Biochemist: How does an antibody grip a surface crowded with carboxylates, which are costly to strip of water? That is the problem at this site on a tail protein from Alphaproteobacteria.

Target: MREQSNSLKIVSAVAPGAYTADVAPVTIDRQGFSSVTFAVHVGAGGITFNGTNKIEFVLEESYDGEDWTDVLAKDVVGLDLTDDDGIVLALKTAHANPTVTKFGYIGDARYVRLTTDFSGTHGTATPLSAVAIFGRPAQAPVT

Starting Fv: VH: QVQLQQSGPELVRPGVSVKISCKGSGYTFADYDMHWVKQSHAESLEWIGVIIPKIGKANYNQKFKDKATMTVDISSSTAYLELARLTSEDSAIYYCARRKSARSGFAYWGQGTLVTVSS VL: DIVMTQTPKFLLVSAGDKVTITCKASQSVNKYLTWYQQKPGQSPKLLIYYASNRYTGVPDRFTGSGYGTDFTFTISTVQAEDLAVYFCQQNYNKPYTFGGGTKVEIK

Co-folded model of the target and the binder:
Amino acid sequence: MREQSNSLKIVSAVAPGAYTADVAPVTIDRQGFSSVTFAVHVGAGGITFNGTNKIEFVLEESYDGEDWTDVLAKDVVGLDLTDDDGIVLALKTAHANPTVTKFGYIGDARYVRLTTDFSGTHGTATPLSAVAIFGRPAQAPVT
Amino acid sequence: QVQLQQSGPELVRPGVSVKISCKGSGYTFADYDMHWVKQSHAESLEWIGVIIPKIGKANYNQKFKDKATMTVDISSSTAYLELARLTSEDSAIYYCARRKSARSGFAYWGQGTLVTVSS
Amino acid sequence: DIVMTQTPKFLLVSAGDKVTITCKASQSVNKYLTWYQQKPGQSPKLLIYYASNRYTGVPDRFTGSGYGTDFTFTISTVQAEDLAVYFCQQNYNKPYTFGGGTKVEIK
Repeated sequence: MREQSNSLKIVSAVAPGAYTADVAPVTIDRQGFSSVTFAVHVGAGGITFNGTNKIEFVLEESYDGEDWTDVLAKDVVGLDLTDDDGIVLALKTAHANPTVTKFGYIGDARYVRLTTDFSGTHGTATPLSAVAIFGRPAQAPVT
Repeated sequence: QVQLQQSGPELVRPGVSVKISCKGSGYTFADYDMHWVKQSHAESLEWIGVIIPKIGKANYNQKFKDKATMTVDISSSTAYLELARLTSEDSAIYYCARRKSARSGFAYWGQGTLVTVSS
Repeated sequence: DIVMTQTPKFLLVSAGDKVTITCKASQSVNKYLTWYQQKPGQSPKLLIYYASNRYTGVPDRFTGSGYGTDFTFTISTVQAEDLAVYFCQQNYNKPYTFGGGTKVEIK
């Protein structure tokens, strides 16, 4: 059976917790990796989300670690994105059950981060977390 | 409960330098950039620049590059704006400010520091 | 530098009136457009960010819209406490720049 745990690098992208406001983003340095995978876990609870009272998860990129821009839809895999606004997940309708959302970043920027943008009124905290996963070439067969 | 608390008003003569402080509380100071804004009158706001606390690197609006120096002291959670060789044109209210997120302008503002240069 | 042209410069209105303020950017700022309220003697207060997102605690009567170069800020039913100067700001490219402000007075 093939060992996978030693072939992955996993870091926190959004610290686990229950939140009513934006979480401080974590800068992810993808030096030497062609891609990074994110897993976003949103628990049950929080408010009744709508178009005004919402949480938007925004993937951002930076070439220098200082200036950040929204990731383009073409640079995200695993989601059917149509806009270049960096939004990879939006809690803007009822969210009754826990969910996990997975997507990959395949753009050219060295730095990425996943931000949590709370708009409107959040009287009840929403459980959420995210991790970022880097693969090693050990998954490729050696001939 | 993010709060930005600035130092008090300054009344100075032309040619002197002044250093304004901004103490941040209610958040991890090093995790967020600090911005400075000049208000010359009720309808004139100008962005001076931004400083990144973790590396101490500042980016200035070119208009202020020879006038302003921004620094930080992470251990005291305090940002500083120094204004050199003051003239009457430097009389203004100076604010420190912090963004909510990269998508926003400034959600948190200091109370402002009035600098008056008597000419 | 991106120039933000804000109109009108002054409005005198009655309580209950609709207020509309526009900002035009000299080049596209996408949705990176913020609206502030500054009451006399106070620091600016963020109302709307990312063109249309309402900041926490901001009443429903304040709305924003727009994309690219043309942005609109609206107070649907103005109240006496809305006496202030309102500013737009782009946060797309440094240096971040502000509109010239709109003074709103209530009779």

Structural biologist: It must offer them new partners. The structures and outcomes here all come from computation, not measurement. Numbering runs sequentially along each chain, and residues without a VH or VL label are the target's.

Biochemist: What happens to binding with VH Y32M/VL R54F?

Structural biologist: Predicted binding improves, giving a new baseline. In CDR-L2, VL Phe54 keeps the arginine's backbone hydrogen bond with Gly120 and adds packing against Thr52. That may outweigh the contact with Ala24 lost in CDR-H1.

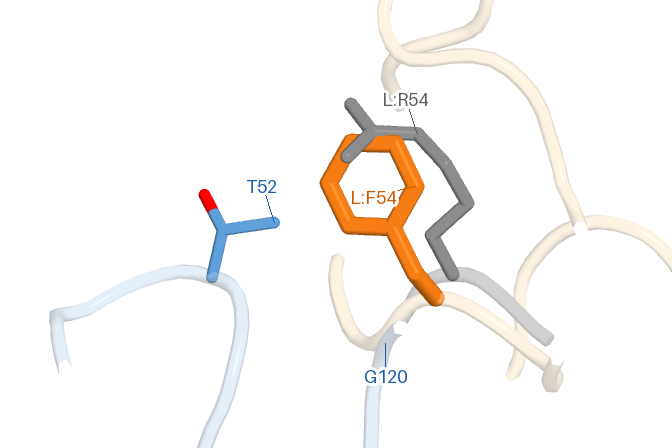
VL R54F beside Thr52 and Gly120, with old side chains gray, new ones orange and target residues blue. Here and below, any dashes link polar atoms that lie close in one sampled model; the discussion ignores those that don't recur across predictions.

Biochemist: Does VL N53K/F54R leave affinity intact?

Structural biologist: No, predicted affinity drops. VL Asn53 hydrogen-bonds to Lys54, Glu56 and Ser119. Lysine forms a salt bridge with Glu56 but brings like charge close to Lys54, while VL Arg54 gives up Thr52. Either could hurt.

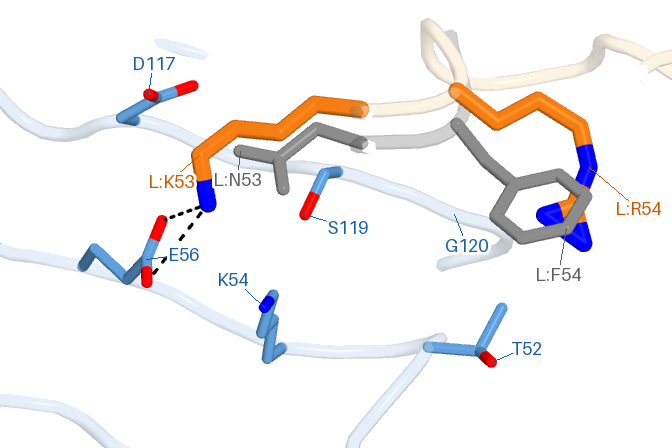
VL N53K/F54R near Thr52, Lys54 and Glu56.

Biochemist: Does VL Y49F/T56S bind more tightly than the baseline?

Structural biologist: No, far less tightly in the prediction, with no reliable pose. The framework residue VL Tyr49 hydrogen-bonds to Asp117, Ser119 and the Phe118 backbone, whereas VL Thr56 only grazes Gly120. I suspect the missing tyrosine hydroxyl.

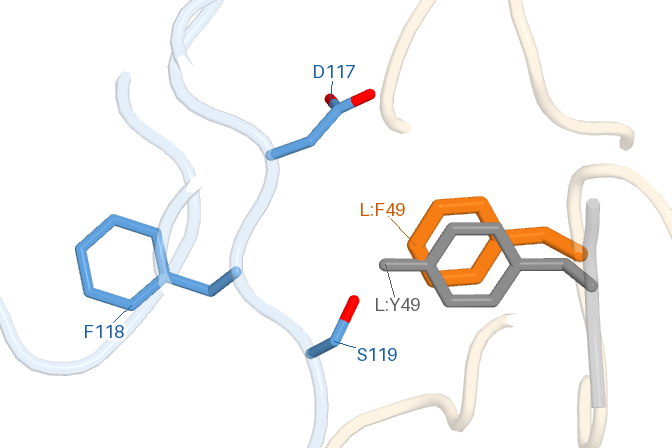
VL Y49F beside Asp117, Phe118 and Ser119.

Biochemist: Does VH D33L/R103S lose or gain affinity?

Structural biologist: It is predicted to lose heavily, and its placement is uncertain. VH Asp33 has no steady target contact, but VH Arg103 in CDR-H3 pairs with both Glu56 and Asp117 and lies against Val58. Serine lacks the charge and reach for that.

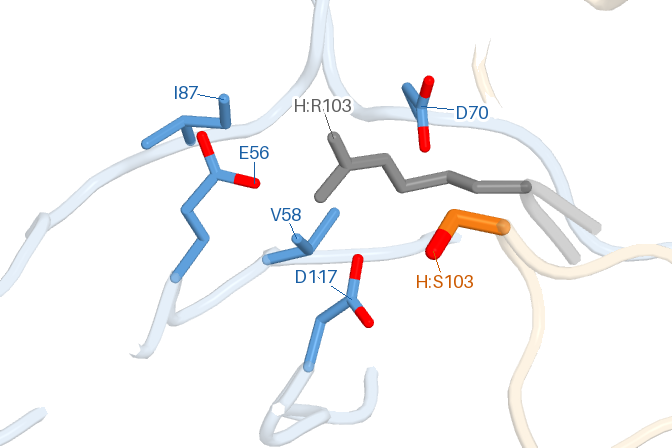
VH R103S, overlaid on the earlier pose, near Glu56, Val58 and Asp117.

Biochemist: Would swapping the baseline for VH M32Y/VL N53L improve our hit?

Structural biologist: Yes, a predicted improvement, and we carry it forward. The restored VH Tyr32 brushes Ala24 and Pro25. VL Leu53 trades hydrogen bonds for light contact with the same three residues, and VL Tyr49 now packs on Ser119 instead of hydrogen-bonding to it. These contacts don't readily explain the gain.

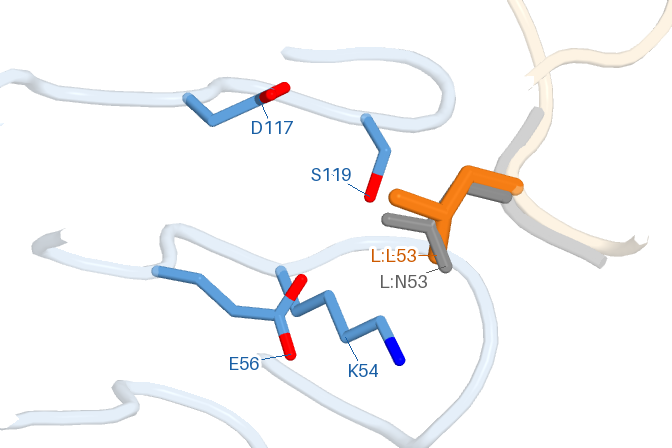
VL N53L beside Lys54, Glu56 and Ser119.

Biochemist: Should VH A102E/VL T56N be avoided?

Structural biologist: No, it boosts modelled binding and becomes the baseline. VH Ala102 hardly reaches Glu60 and Arg113; glutamate packs against Glu60 and Trp68 and forms a salt bridge with Arg113. So even this acidic surface seems to welcome an acid opposite a positive charge. VL Asn56 merely skims Gly120, Thr121 and His122, though its share isn't isolated.

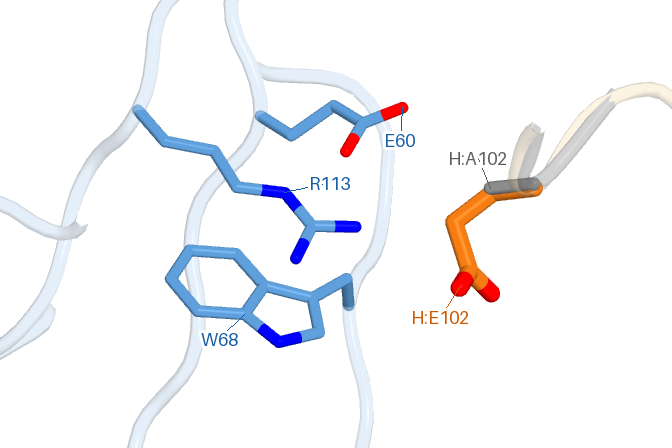
VH A102E beside Glu60, Trp68 and Arg113.

Biochemist: What does VL F54R/N56T do to binding?

Structural biologist: Predicted binding deteriorates sharply. VL Thr56 gains a hydrogen bond to the Gly120 backbone, but VL Arg54 again loses the packing on Thr52. That suggests the ring matters, although both mutations could contribute.

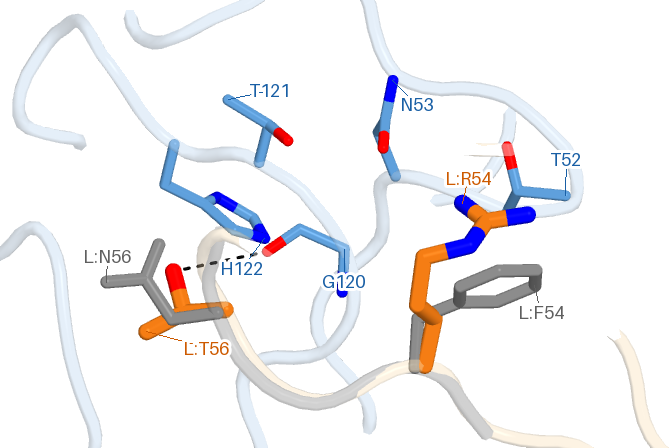
VL F54R/N56T near Thr52, Gly120, Thr121 and His122.

Biochemist: Is affinity preserved with VH Y32I/VL L53R?

Structural biologist: No, computed affinity falls. VL Leu53 rests on Ser119 in this baseline. Arginine keeps that contact and pairs with Glu56, but crowds Lys54 with like charge, as lysine did. VH Ile32 makes no lasting contact, and VH Glu102 and VH Arg103 lose their packing on Glu60 and Asp117, respectively.

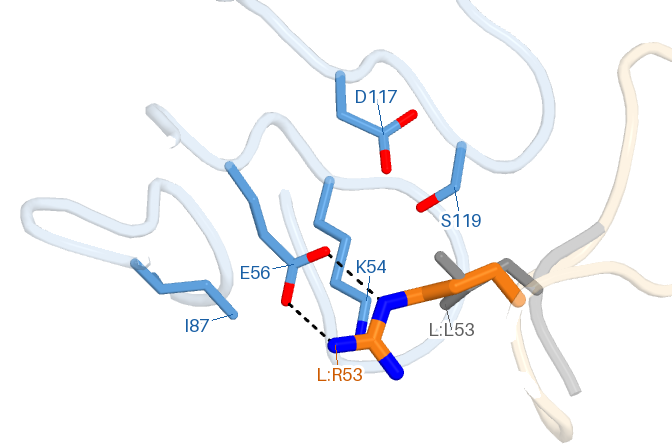
VL L53R beside Lys54, Glu56 and Ser119.

Biochemist: Is VH R103K/VL Y49F a tighter binder than the baseline?

Structural biologist: No, it is predicted to be much weaker, with no dependable pose. Both original residues engage Asp117. Lysine keeps the charge but lacks the broad guanidinium that spans two carboxylates, and phenylalanine has no hydroxyl. These conservative mutations may together undo the grip there.

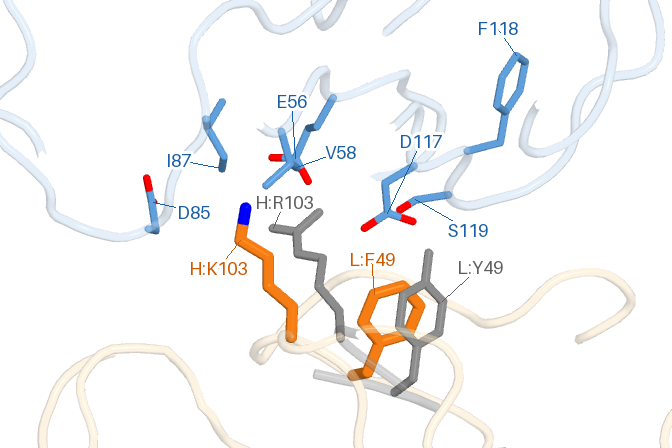
VH R103K/VL Y49F near Glu56, Asp117 and Phe118.

Biochemist: Is VL Y50R/F54L a gain or a loss?

Structural biologist: A large predicted loss, without a trustworthy pose. VL Tyr50 sits at the fringe of Asp70 and Asp85, so arginine looks complementary. But it may fit poorly, or leucine may not replace the ring against Thr52. This step can't separate them.

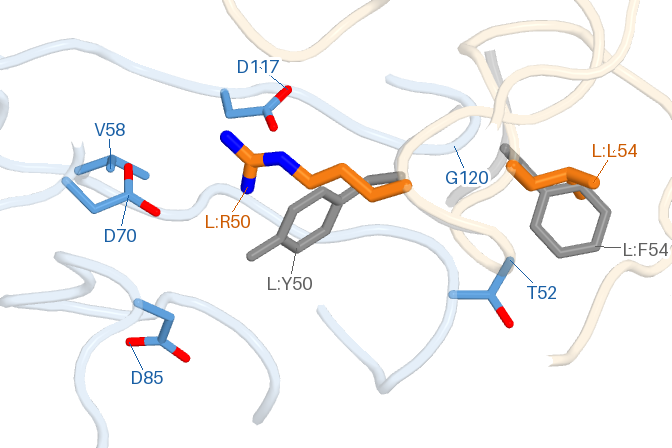
VL Y50R/F54L, overlaid on the earlier pose, near Thr52, Asp70 and Asp85.

Biochemist: Would VH K100E/VL F54S be an upgrade?

Structural biologist: No, a major predicted setback, and the pose is unsettled. VH Lys100 forms salt bridges with Asp22 and Asp117 and hydrogen-bonds to the Phe118 backbone. Glutamate would probably repel both acids, while serine removes the ring that meets Thr52.

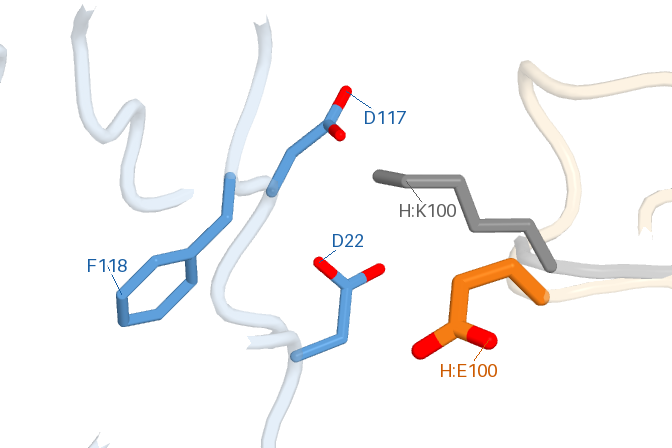
VH K100E, overlaid on the earlier pose, near Asp22, Asp117 and Phe118.

Biochemist: Should we steer clear of VL Y49F/Y55A?

Structural biologist: Yes, modelled binding drops steeply, and no convincing pose emerges. VL Tyr55 scarcely meets Gly120, though it might support its loop. Every variant with VL Phe49 fares this badly, which implicates the hydroxyl's bonds to Asp117 and Phe118, but that mutation never appears alone.

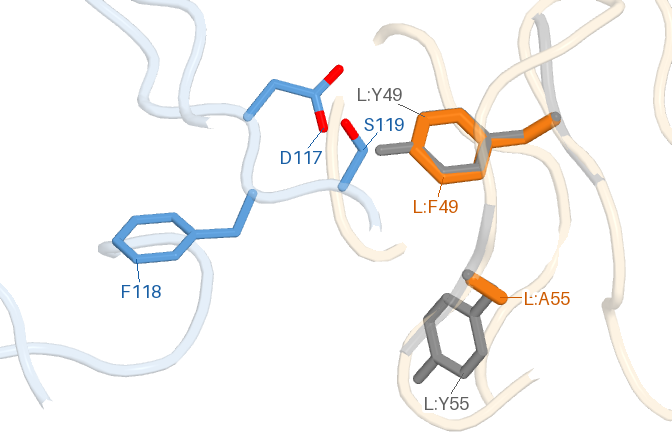
VL Y49F/Y55A near Asp117, Phe118 and Ser119.

Biochemist: How does binding respond to VH I52A/VL L53A?

Structural biologist: It is expected to weaken. VH Ile52 in CDR-H2 leans on Glu66, a contact alanine loses, and VL Ala53 only just reaches Ser119. VH Glu102 and VH Arg103 also lose some packing. The smaller side chains probably leave a looser fit.

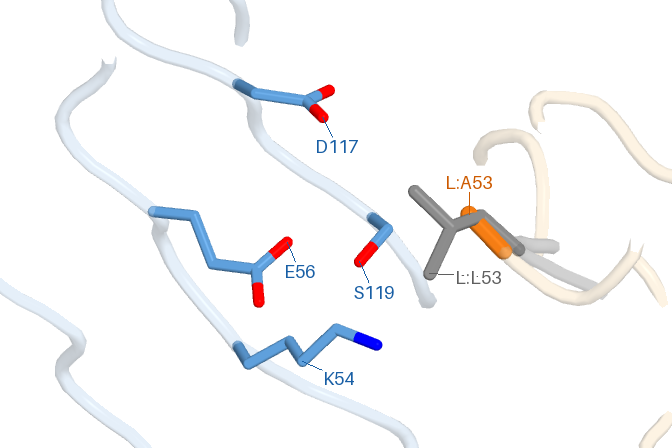
VL L53A near Lys54, Glu56 and Ser119.

Biochemist: Does affinity hold with VH R103T/VL Y32E?

Structural biologist: No, predicted affinity plunges, and the pose is in doubt. Threonine cannot reproduce the salt bridges of VH Arg103. In CDR-L1, VL Tyr32 hydrogen-bonds to Asp70, so glutamate would likely set acid against acid.

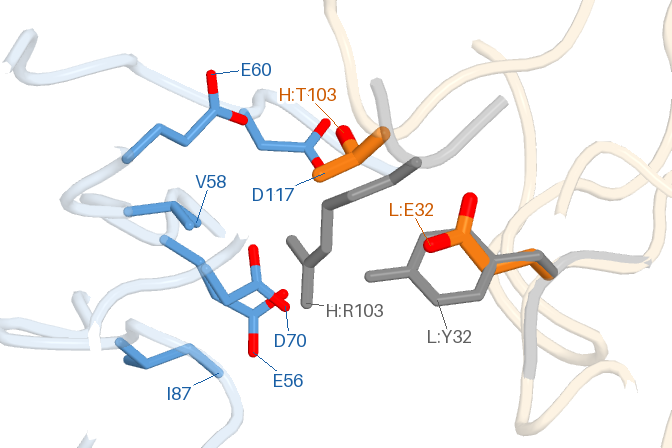
VH R103T/VL Y32E, overlaid on the earlier pose, near Glu56, Asp70 and Asp117.

Biochemist: Which design comes out best?

Structural biologist: The baseline from step six, carrying VH A102E and VL N53L/R54F/T56N. It is predicted to bind far better than the start, with a confidently modelled interface.

Final Fv: VH: QVQLQQSGPELVRPGVSVKISCKGSGYTFADYDMHWVKQSHAESLEWIGVIIPKIGKANYNQKFKDKATMTVDISSSTAYLELARLTSEDSAIYYCARRKSERSGFAYWGQGTLVTVSS VL: DIVMTQTPKFLLVSAGDKVTITCKASQSVNKYLTWYQQKPGQSPKLLIYYASLFYNGVPDRFTGSGYGTDFTFTISTVQAEDLAVYFCQQNYNKPYTFGGGTKVEIK

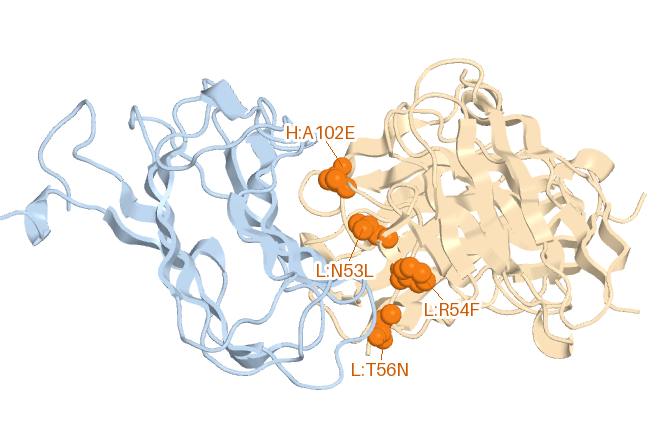
The final complex, with the target pale blue, the binder pale orange and side chains that differ from the start as orange spheres.

Biochemist: What does this target want from a binder?

Structural biologist: The predictions favor a network around Asp117: lysine at VH 100, also reaching Asp22; arginine at VH 103, also reaching Glu56; and tyrosine's hydroxyl at VL 49. Around it, they favor glutamate at VH 102 facing Arg113, phenylalanine at VL 54 against Thr52, and uncharged leucine at VL 53 on Ser119. VH Ile52 and VH Lys57 hold Glu66, and VL Tyr32 holds Asp70.

They disfavor positive charge at VL 53 beside Lys54, acids at VH 100 or VL 32, shrinking the packing residues, and even conservative replacements around Asp117. Since the mutations all come in pairs, each individual preference remains an inference.